# Changes to an antibody Fv modelled against a ParE-like toxin

A loop glutamate marked this site on the target, a type II toxin-antitoxin system ParE-like toxin domain-containing protein from Bacillales. The starting antibody Fv met it with both an arginine and an aromatic ring. All structures and effects of changes were computed, not measured.

Target: MDLTFSLTKKMEKLIKKLEKRQRKLVDEYENKKEIILKNPGIGKTLKGDLSEYRVYDWTIQGTGIRLAYVYYMEDNHIVFVYFGTRENFYQELGRYVN

Starting Fv: VH: EVKLVESGGGLVKPGGSLKLSCTASGITVIDFFMSWVRQIPEKRLEWVASIDIDGSTNYPDSVKGRFTISRDNVRNILYLQMSSLRSEDTALYYCARLGYPGYWGQGTLVTVSS VL: DIVMTQAAFSNPVTLGTSASISCRSTKSLEDPAGDTELYWYLQKPGQSPQLLIYQLSKRASGVPDRFSSSGSGTDFTLRISRVEAEDVGVYYCAQMVQFPITFGGGTKLEIK

This is the structural model for those sequences.
Amino acid sequence: MDLTFSLTKKMEKLIKKLEKRQRKLVDEYENKKEIILKNPGIGKTLKGDLSEYRVYDWTIQGTGIRLAYVYYMEDNHIVFVYFGTRENFYQELGRYVN
Amino acid sequence: EVKLVESGGGLVKPGGSLKLSCTASGITVIDFFMSWVRQIPEKRLEWVASIDIDGSTNYPDSVKGRFTISRDNVRNILYLQMSSLRSEDTALYYCARLGYPGYWGQGTLVTVSS
Amino acid sequence: DIVMTQAAFSNPVTLGTSASISCRSTKSLEDPAGDTELYWYLQKPGQSPQLLIYQLSKRASGVPDRFSSSGSGTDFTLRISRVEAEDVGVYYCAQMVQFPITFGGGTKLEIK
């Protein structure tokens, strides 16, 4: 079954907001999206209320960046939901998914 | 070398407004989670504003609705617009990157007094 | 809000001996990925705060290995082995697991 992906509406707004002024961050997101599409299980699974989510993290100039997604194995489909810096990331992720 | 330099502090009467600036070099402020933290001399630190890479902002209840954090991408400046100032807002205001790598300016003093 | 609590003063220490500074939180600082978002800052006399420790136990660049931090749940300790005169100042703990970001009241390290 071929892998497909989508973004939530809030994630689409986030990417659109970043495209004009923070193109390097959007390029980082696109690069890491490709990595995740090749290996959907690569992200760390989360605990608690966010347990359906996975997070892939990396560093840009010493600063941690995280990309959150859900992998629906039955449909072979990935939904990208948020990315941002490490500071208070999980509280912000909660706002993006609720 | 990363450098954060605050300016715009001063004496203001209760109910007044003031805009603080933080000029950054060695980092690009829009690429990071950036904060303002205030300190009454030799007393506790209080976080008062932050802005994340997506432009989203957060404030504690003590200043929400009165303070606005913003940034100027071209000039690489972080701002704090303060309005409806109260005597309890008297403090040294730091521009900071709180997480790692950590950076703090030297602060700019705001005094709210009648 | 998560309240961070510190005693205002440490027990005075002799140069070259160890000091410990405690910090407590009203809630767990563990995030959903299992990282503990506890931070330590030092403010030396007349200076701005500087980051010492991030994410519970990681030393910031340039911080000597005589500084270490540990803890679990809601109880945290910064330990300074072989205290030097330059270590004098106020030590603040902080949490960045949820907004509002909150700091402890600070603990002043004193030398005998």

H: and L: denote the binder's heavy and light chains, numbered sequentially rather than by an antibody scheme. Unprefixed residues belong to the target. Each step was made on, and compared with, the current lead, initially the starting Fv.

## H:phenylalanine 33 to histidine, L:aspartate 31 to methionine

H:Phe33 (CDR-H1) lay against that glutamate, Glu87, while L:Asp31 (CDR-L1) paired with Arg66 and touched Tyr90. Predicted binding was greatly reduced, and the changes were dropped. The complex could not be placed reliably; lost ring packing or lost charge pairing could have been responsible.

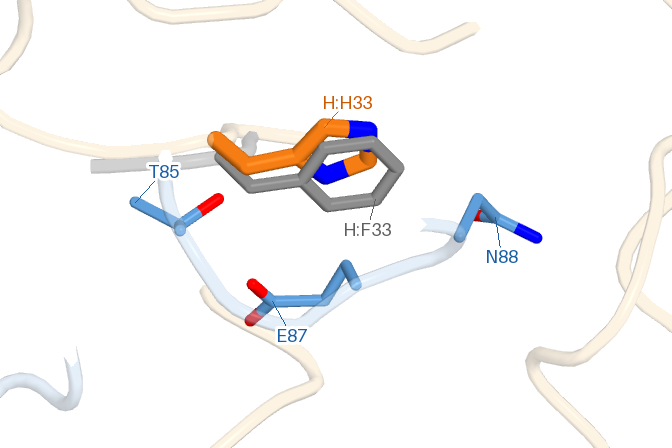
H:Phe33 to histidine near Glu87, with old side chains gray, new ones orange and target residues blue. Each close-up shows one of several predicted models, with close polar atoms joined by dashes; some don't hold up in repeat predictions, and the text doesn't count them.

## H:isoleucine 30 to histidine

H:Ile30 (CDR-H1) touched Gln22 and hydrogen-bonded to it through its backbone. Predicted binding was essentially unchanged, so the lead stood. Histidine kept both contacts, consistent with a bond independent of the side chain.

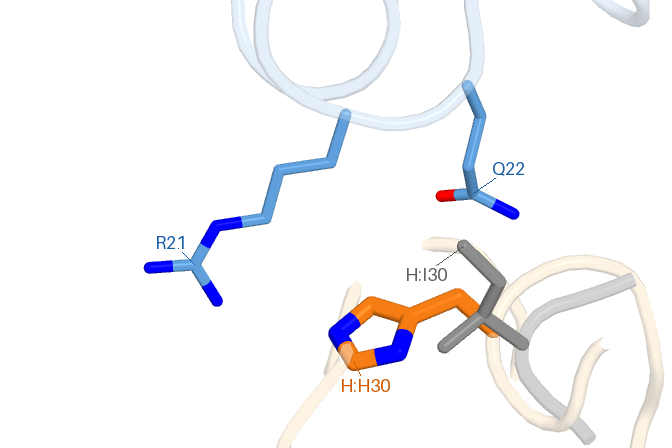
H:Ile30 to histidine beside Arg21 and Gln22.

## H:aspartate 31 to methionine, L:glutamate 30 to tyrosine

H:Asp31 (CDR-H1) grazed Gln22 and Leu25; L:Glu30 (CDR-L1) formed a salt bridge with Lys47. The pair was predicted to be harmless but brought no gain and was not kept. Methionine rested on Leu25, while tyrosine found no stable partner. Either the bridge mattered little or new packing offset its loss.

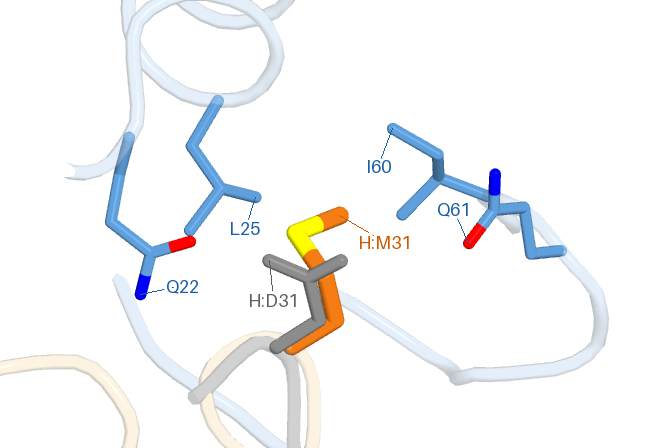
H:Asp31 to methionine near Gln22 and Leu25.

## L:aspartate 35 to arginine, L:glutamine 55 to tyrosine

L:Asp35 (CDR-L1) paired with Arg66, and L:Gln55 (CDR-L2) brushed Arg66 and Arg86. The variant was expected to be a much weaker binder and was discarded. No reliable complex emerged. Placing a positive charge beside two arginines plausibly caused repulsion, although the tyrosine may have contributed.

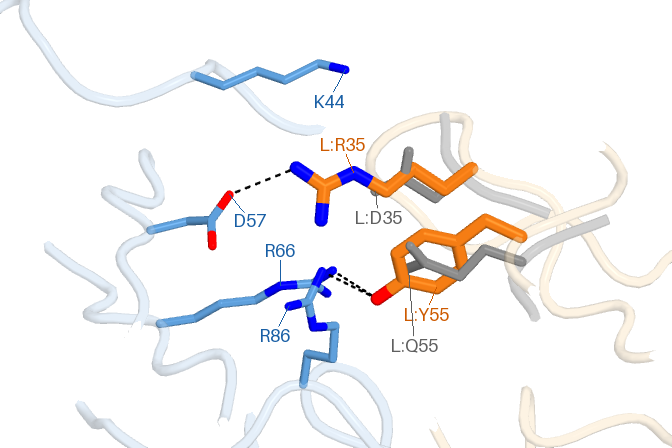
L:Asp35 to arginine and L:Gln55 to tyrosine near Arg66 and Arg86.

## H:aspartate 52 to tyrosine, H:aspartate 54 to glutamate

In CDR-H2, H:Asp52 hydrogen-bonded to Thr85, while H:Asp54 touched Leu14, bonded to Tyr96 and held Lys17 through its backbone. Predicted affinity was higher, making this the current lead. Tyrosine reached the backbone of Glu87 and Asn88 and lay against Glu92. Glutamate exchanged Tyr96 for Tyr82 but approached the like-charged Glu92. L:Asp35 and L:Glu37 also gained salt bridges to Arg86, so the benefit may have been distributed.

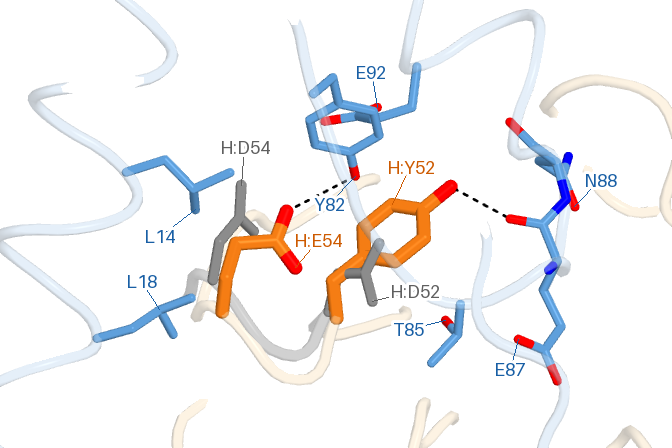
H:Asp52 to tyrosine and H:Asp54 to glutamate near Tyr82, Glu87, Asn88 and Glu92.

## H:phenylalanine 33 to asparagine

H:Phe33 still rested on Glu87. Replacing it was predicted to be harmful, and it stayed. Asparagine hydrogen-bonded to Thr85 and Glu87, but these bonds apparently could not substitute for a broad ring.

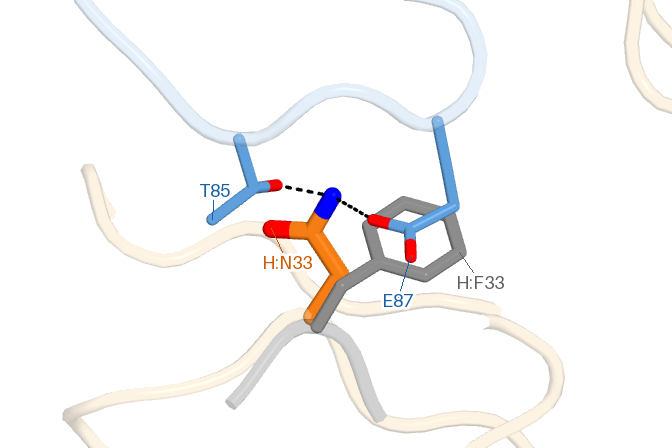
H:Phe33 to asparagine beside Thr85 and Glu87.

## H:threonine 57 to glutamine

H:Thr57 (CDR-H2) only skimmed Arg95. The change left predicted binding about the same and was not adopted. Glutamine made no lasting contact, suggesting a peripheral side chain.

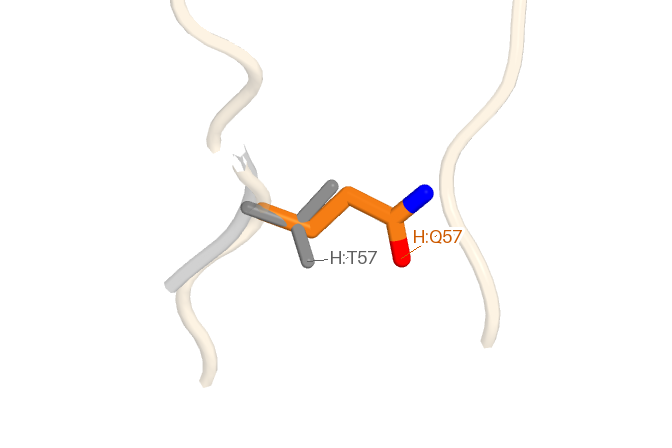
H:Thr57 to glutamine, with no target residue close enough to draw.

## H:isoleucine 53 to leucine, L:phenylalanine 99 to leucine

H:Ile53 (CDR-H2) contacted Leu25 and Thr85, with a backbone bond to Gln22. L:Phe99 (CDR-L3) lay against Asn88 and Gln91, with a backbone bond to the latter. Predicted binding was improved, and both leucines were carried forward. They preserved these contacts except the Gln91 bond, while H:Asn58 gained a bond to Glu92. The contacts did not clearly explain the gain.

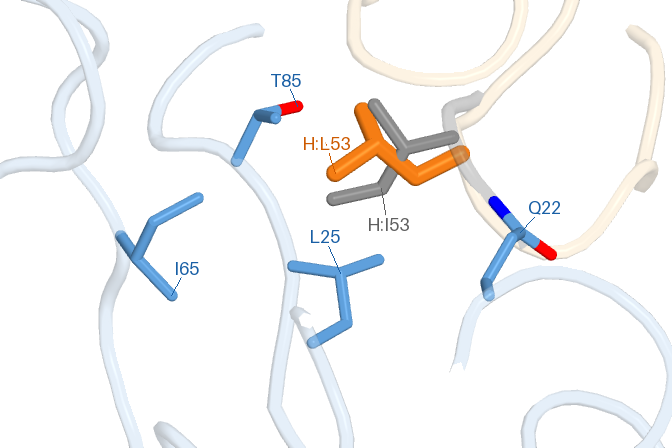
H:Ile53 to leucine near Gln22, Leu25 and Thr85.

## H:phenylalanine 33 to asparagine, H:tyrosine 100 to aspartate

H:Phe33 now covered Thr85 and Glu87, and H:Tyr100 (CDR-H3) touched Gly62. Predicted affinity was lower; neither change was retained. Asparagine repeated its earlier bonds, while aspartate hardly reached Gly62 or Thr63. The asparagine alone could have accounted for the decline.

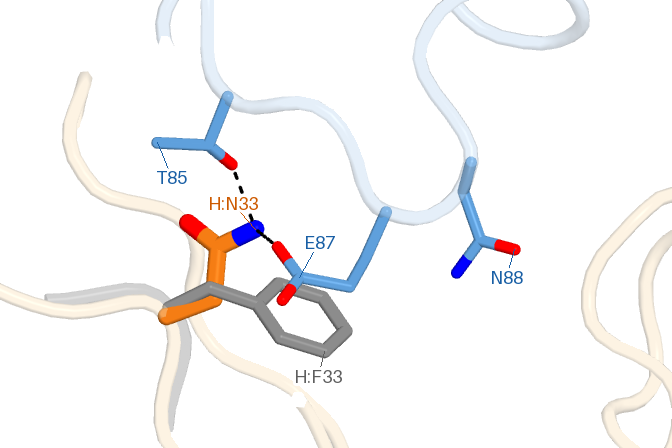
H:Phe33 to asparagine near Thr85, Glu87 and Asn88.

## H:phenylalanine 32 to histidine

H:Phe32 (CDR-H1) made only glancing contact with Gln61 and Thr63. This change was predicted to be helpful and joined the lead. Histidine settled against Thr63, where a smaller, more polar ring probably suited the polar surroundings.

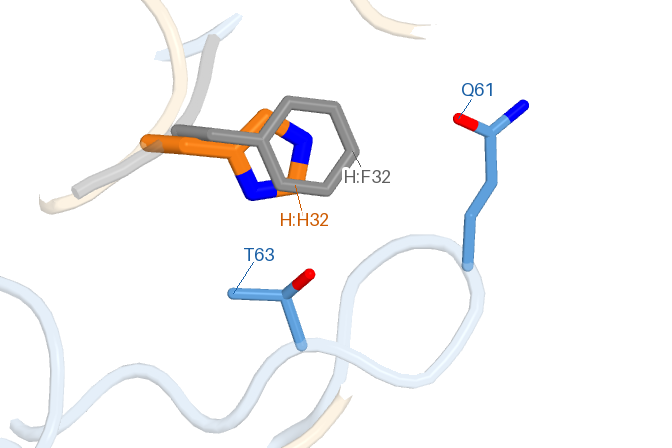
H:Phe32 to histidine beside Gln61 and Thr63.

## H:arginine 97 to asparagine, L:proline 32 to phenylalanine

H:Arg97 (CDR-H3) formed the salt bridge to Glu87. L:Pro32 (CDR-L1) nestled against Leu50 and Tyr90, bonding backbone to backbone with Lys47. The result was expected to be a weaker binder and was set aside. Phenylalanine kept proline's contacts, whereas asparagine lost Glu87. The missing bridge was the likelier cause, though it was not isolated.

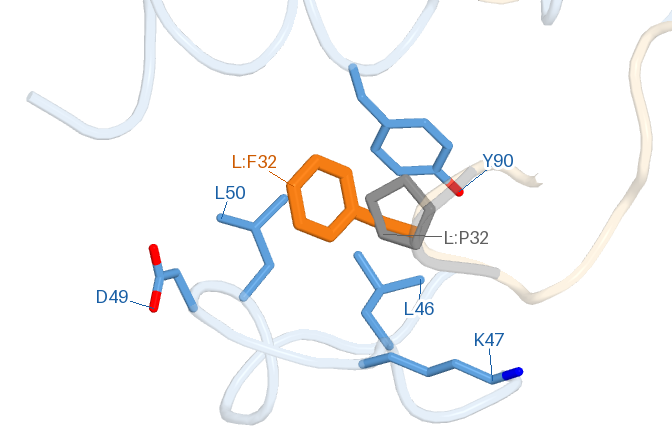
L:Pro32 to phenylalanine near Lys47, Leu50 and Tyr90.

## L:glutamate 30 to tyrosine, L:glycine 34 to histidine

In CDR-L1, L:Glu30 now scarcely reached Lys47, and L:Gly34 had no consistent partner. Predicted binding was sharply reduced, leaving the lead in place. Histidine touched Lys47, and tyrosine again found no stable contact. Because that tyrosine had been tolerated in an earlier pair, the loop may have needed glycine's flexibility.

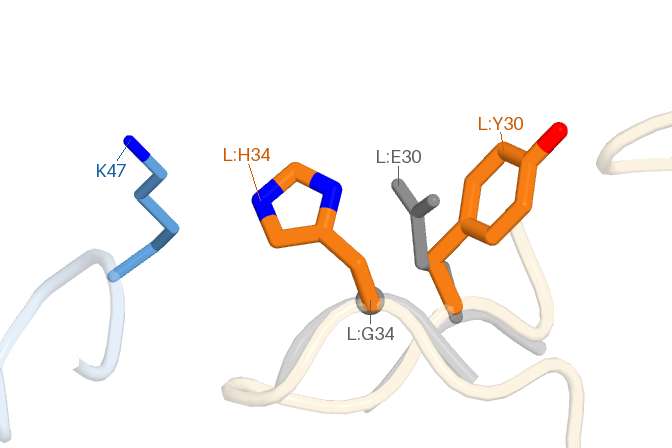
L:Glu30 to tyrosine and L:Gly34 to histidine near Lys47.

## H:leucine 53 to methionine, H:glutamate 54 to alanine

H:Leu53 contacted Gln22, Leu25 and Thr85. H:Glu54 engaged Leu14, Lys17 and Tyr82 but sat near Glu92. The pair raised predicted affinity and became the current lead. Methionine spread across Leu25, Phe83, Gly84 and Thr85, alanine kept only the backbone bond to Lys17, and H:Tyr52 bonded to the Asn88 side chain. Wider hydrophobic packing and relief of charge repulsion were both plausible causes.

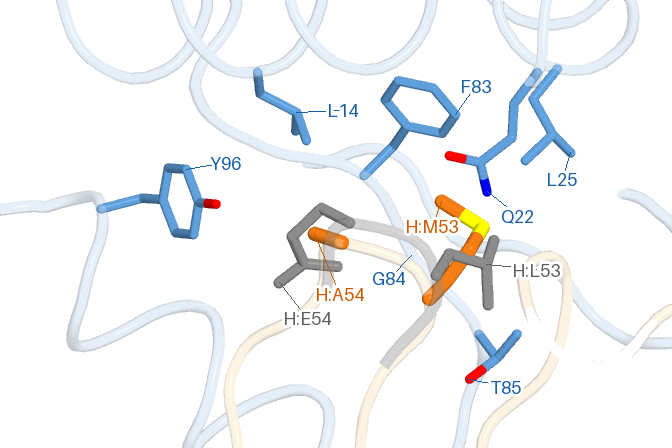
H:Leu53 to methionine and H:Glu54 to alanine near Leu14, Leu25 and Phe83.

## H:alanine 54 to aspartate, L:alanine 33 to tyrosine

H:Ala54 held Lys17 through its backbone; L:Ala33 (CDR-L1) lightly touched Lys44, Leu46, Arg66 and Tyr90. Together the changes were predicted to be harmful and were dropped. Tyrosine pressed on all four and Val55, while aspartate bonded to Tyr96 but restored a negative charge near Glu92. Crowding or repulsion may have outweighed the added contacts.

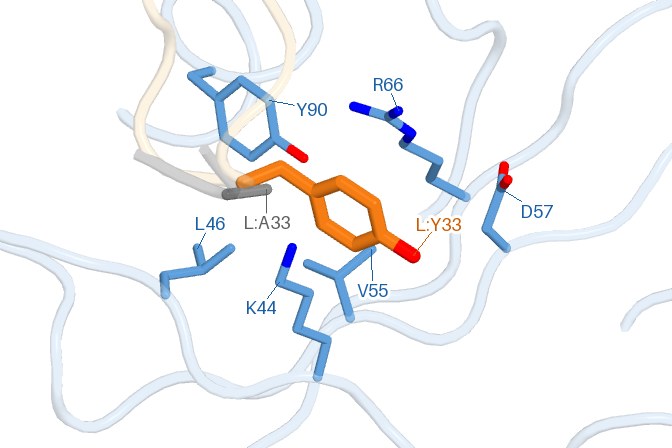
L:Ala33 to tyrosine among Lys44, Leu46, Arg66 and Tyr90.

## H:phenylalanine 33 to isoleucine

H:Phe33 lay on Glu87. With isoleucine, predicted affinity was far lower, so phenylalanine remained. Isoleucine touched Thr85 and Glu87, but H:Tyr52 lost its Asn88 bond and H:Met53 lost Phe83. Hydrophobicity alone seemed insufficient; the flat ring may have supported neighbouring contacts.

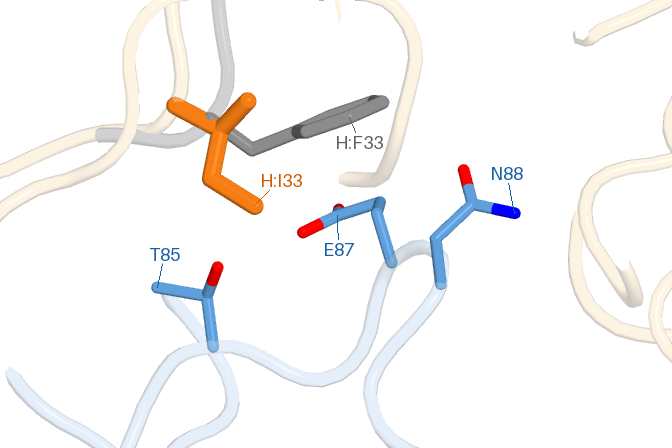
H:Phe33 to isoleucine beside Thr85, Glu87 and Asn88.

## L:alanine 33 to tryptophan

L:Ala33 sat loosely by Lys44, Leu46, Arg66 and Tyr90. This variant was expected to be a far weaker binder and was not kept. Tryptophan made extensive contacts, reaching Val55 and Asp57, yet the H:Tyr52 bond to Asn88 disappeared. Its bulk may have shifted the whole Fv.

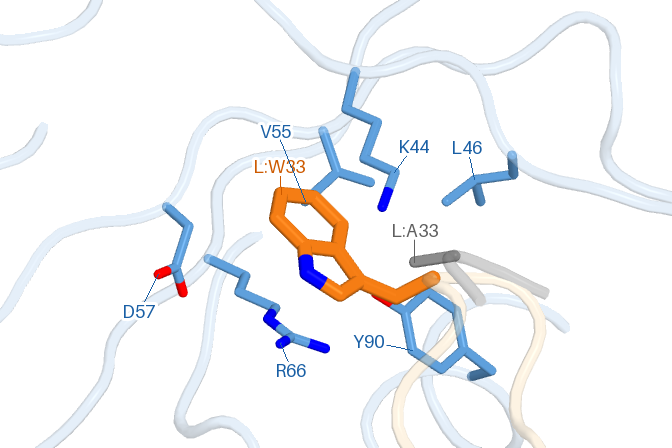
L:Ala33 to tryptophan near Lys44, Val55, Asp57, Arg66 and Tyr90.

## H:histidine 32 to asparagine, H:methionine 53 to asparagine

H:His32 rested on Thr63, and H:Met53 covered Leu25 and Phe83 through Thr85. Predicted binding was reduced, and the lead stood. H:Asn32 hydrogen-bonded to Thr63, but H:Asn53 largely withdrew from its patch, suggesting that lost hydrophobic packing was costly.

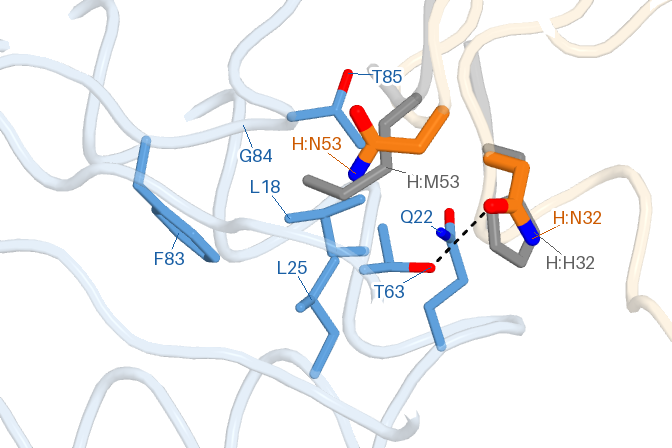
H:His32 and H:Met53, each changed to asparagine, near Leu25, Thr63 and Phe83.

## H:asparagine 58 to histidine, L:alanine 33 to valine

H:Asn58 (CDR-H2) hydrogen-bonded to Glu92 and Arg95, while L:Ala33 made its few light contacts. The combination lowered predicted affinity and was discarded. Histidine kept the Glu92 bond but merely leaned on Arg95; valine touched Lys44, Leu46 and Tyr90. Either the lost bond or the added bulk could have mattered.

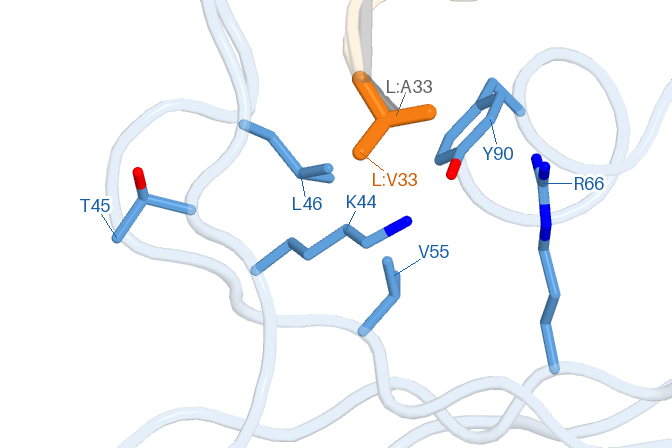
L:Ala33 to valine near Lys44, Leu46 and Tyr90.

## The final design

The best design carried H:His32, H:Tyr52, H:Met53, H:Ala54 and L:Leu99. It was expected to be a much stronger binder than the start, with a confidently modelled interface.

Final Fv: VH: EVKLVESGGGLVKPGGSLKLSCTASGITVIDHFMSWVRQIPEKRLEWVASIYMAGSTNYPDSVKGRFTISRDNVRNILYLQMSSLRSEDTALYYCARLGYPGYWGQGTLVTVSS VL: DIVMTQAAFSNPVTLGTSASISCRSTKSLEDPAGDTELYWYLQKPGQSPQLLIYQLSKRASGVPDRFSSSGSGTDFTLRISRVEAEDVGVYYCAQMVQLPITFGGGTKLEIK

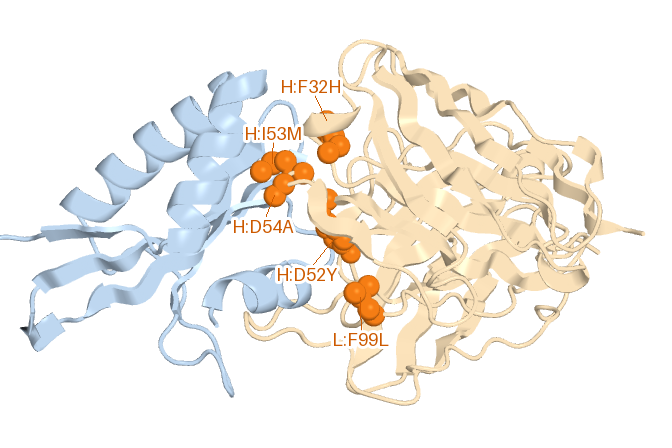
The final complex, with target pale blue, binder pale orange and side chains differing from the start as orange spheres.

## What the predictions favored

The predictions favored holding Glu87 with a phenylalanine ring at H:33 and an arginine at H:97. In CDR-H2, they favored tyrosine at H:52 against Asn88 and Glu92, a flexible hydrophobic chain at H:53 over Leu25 and Phe83, a small neutral residue at H:54, and asparagine at H:58 bridging Glu92 and Arg95. Histidine at H:32 suited Thr63. In CDR-L1, the favored arrangement kept aspartates at L:31 and L:35 by the arginine-bearing surface, proline at L:32 against Leu50 and Tyr90, and small residues at L:33 and L:34. Much of this evidence came from paired changes.

The features to avoid were bulk at L:33, loss of the H:33 ring and, less certainly, positive charge facing Arg66 and Arg86, acid at H:54 or a short polar chain at H:53. Added contacts alone did not ensure better predicted binding.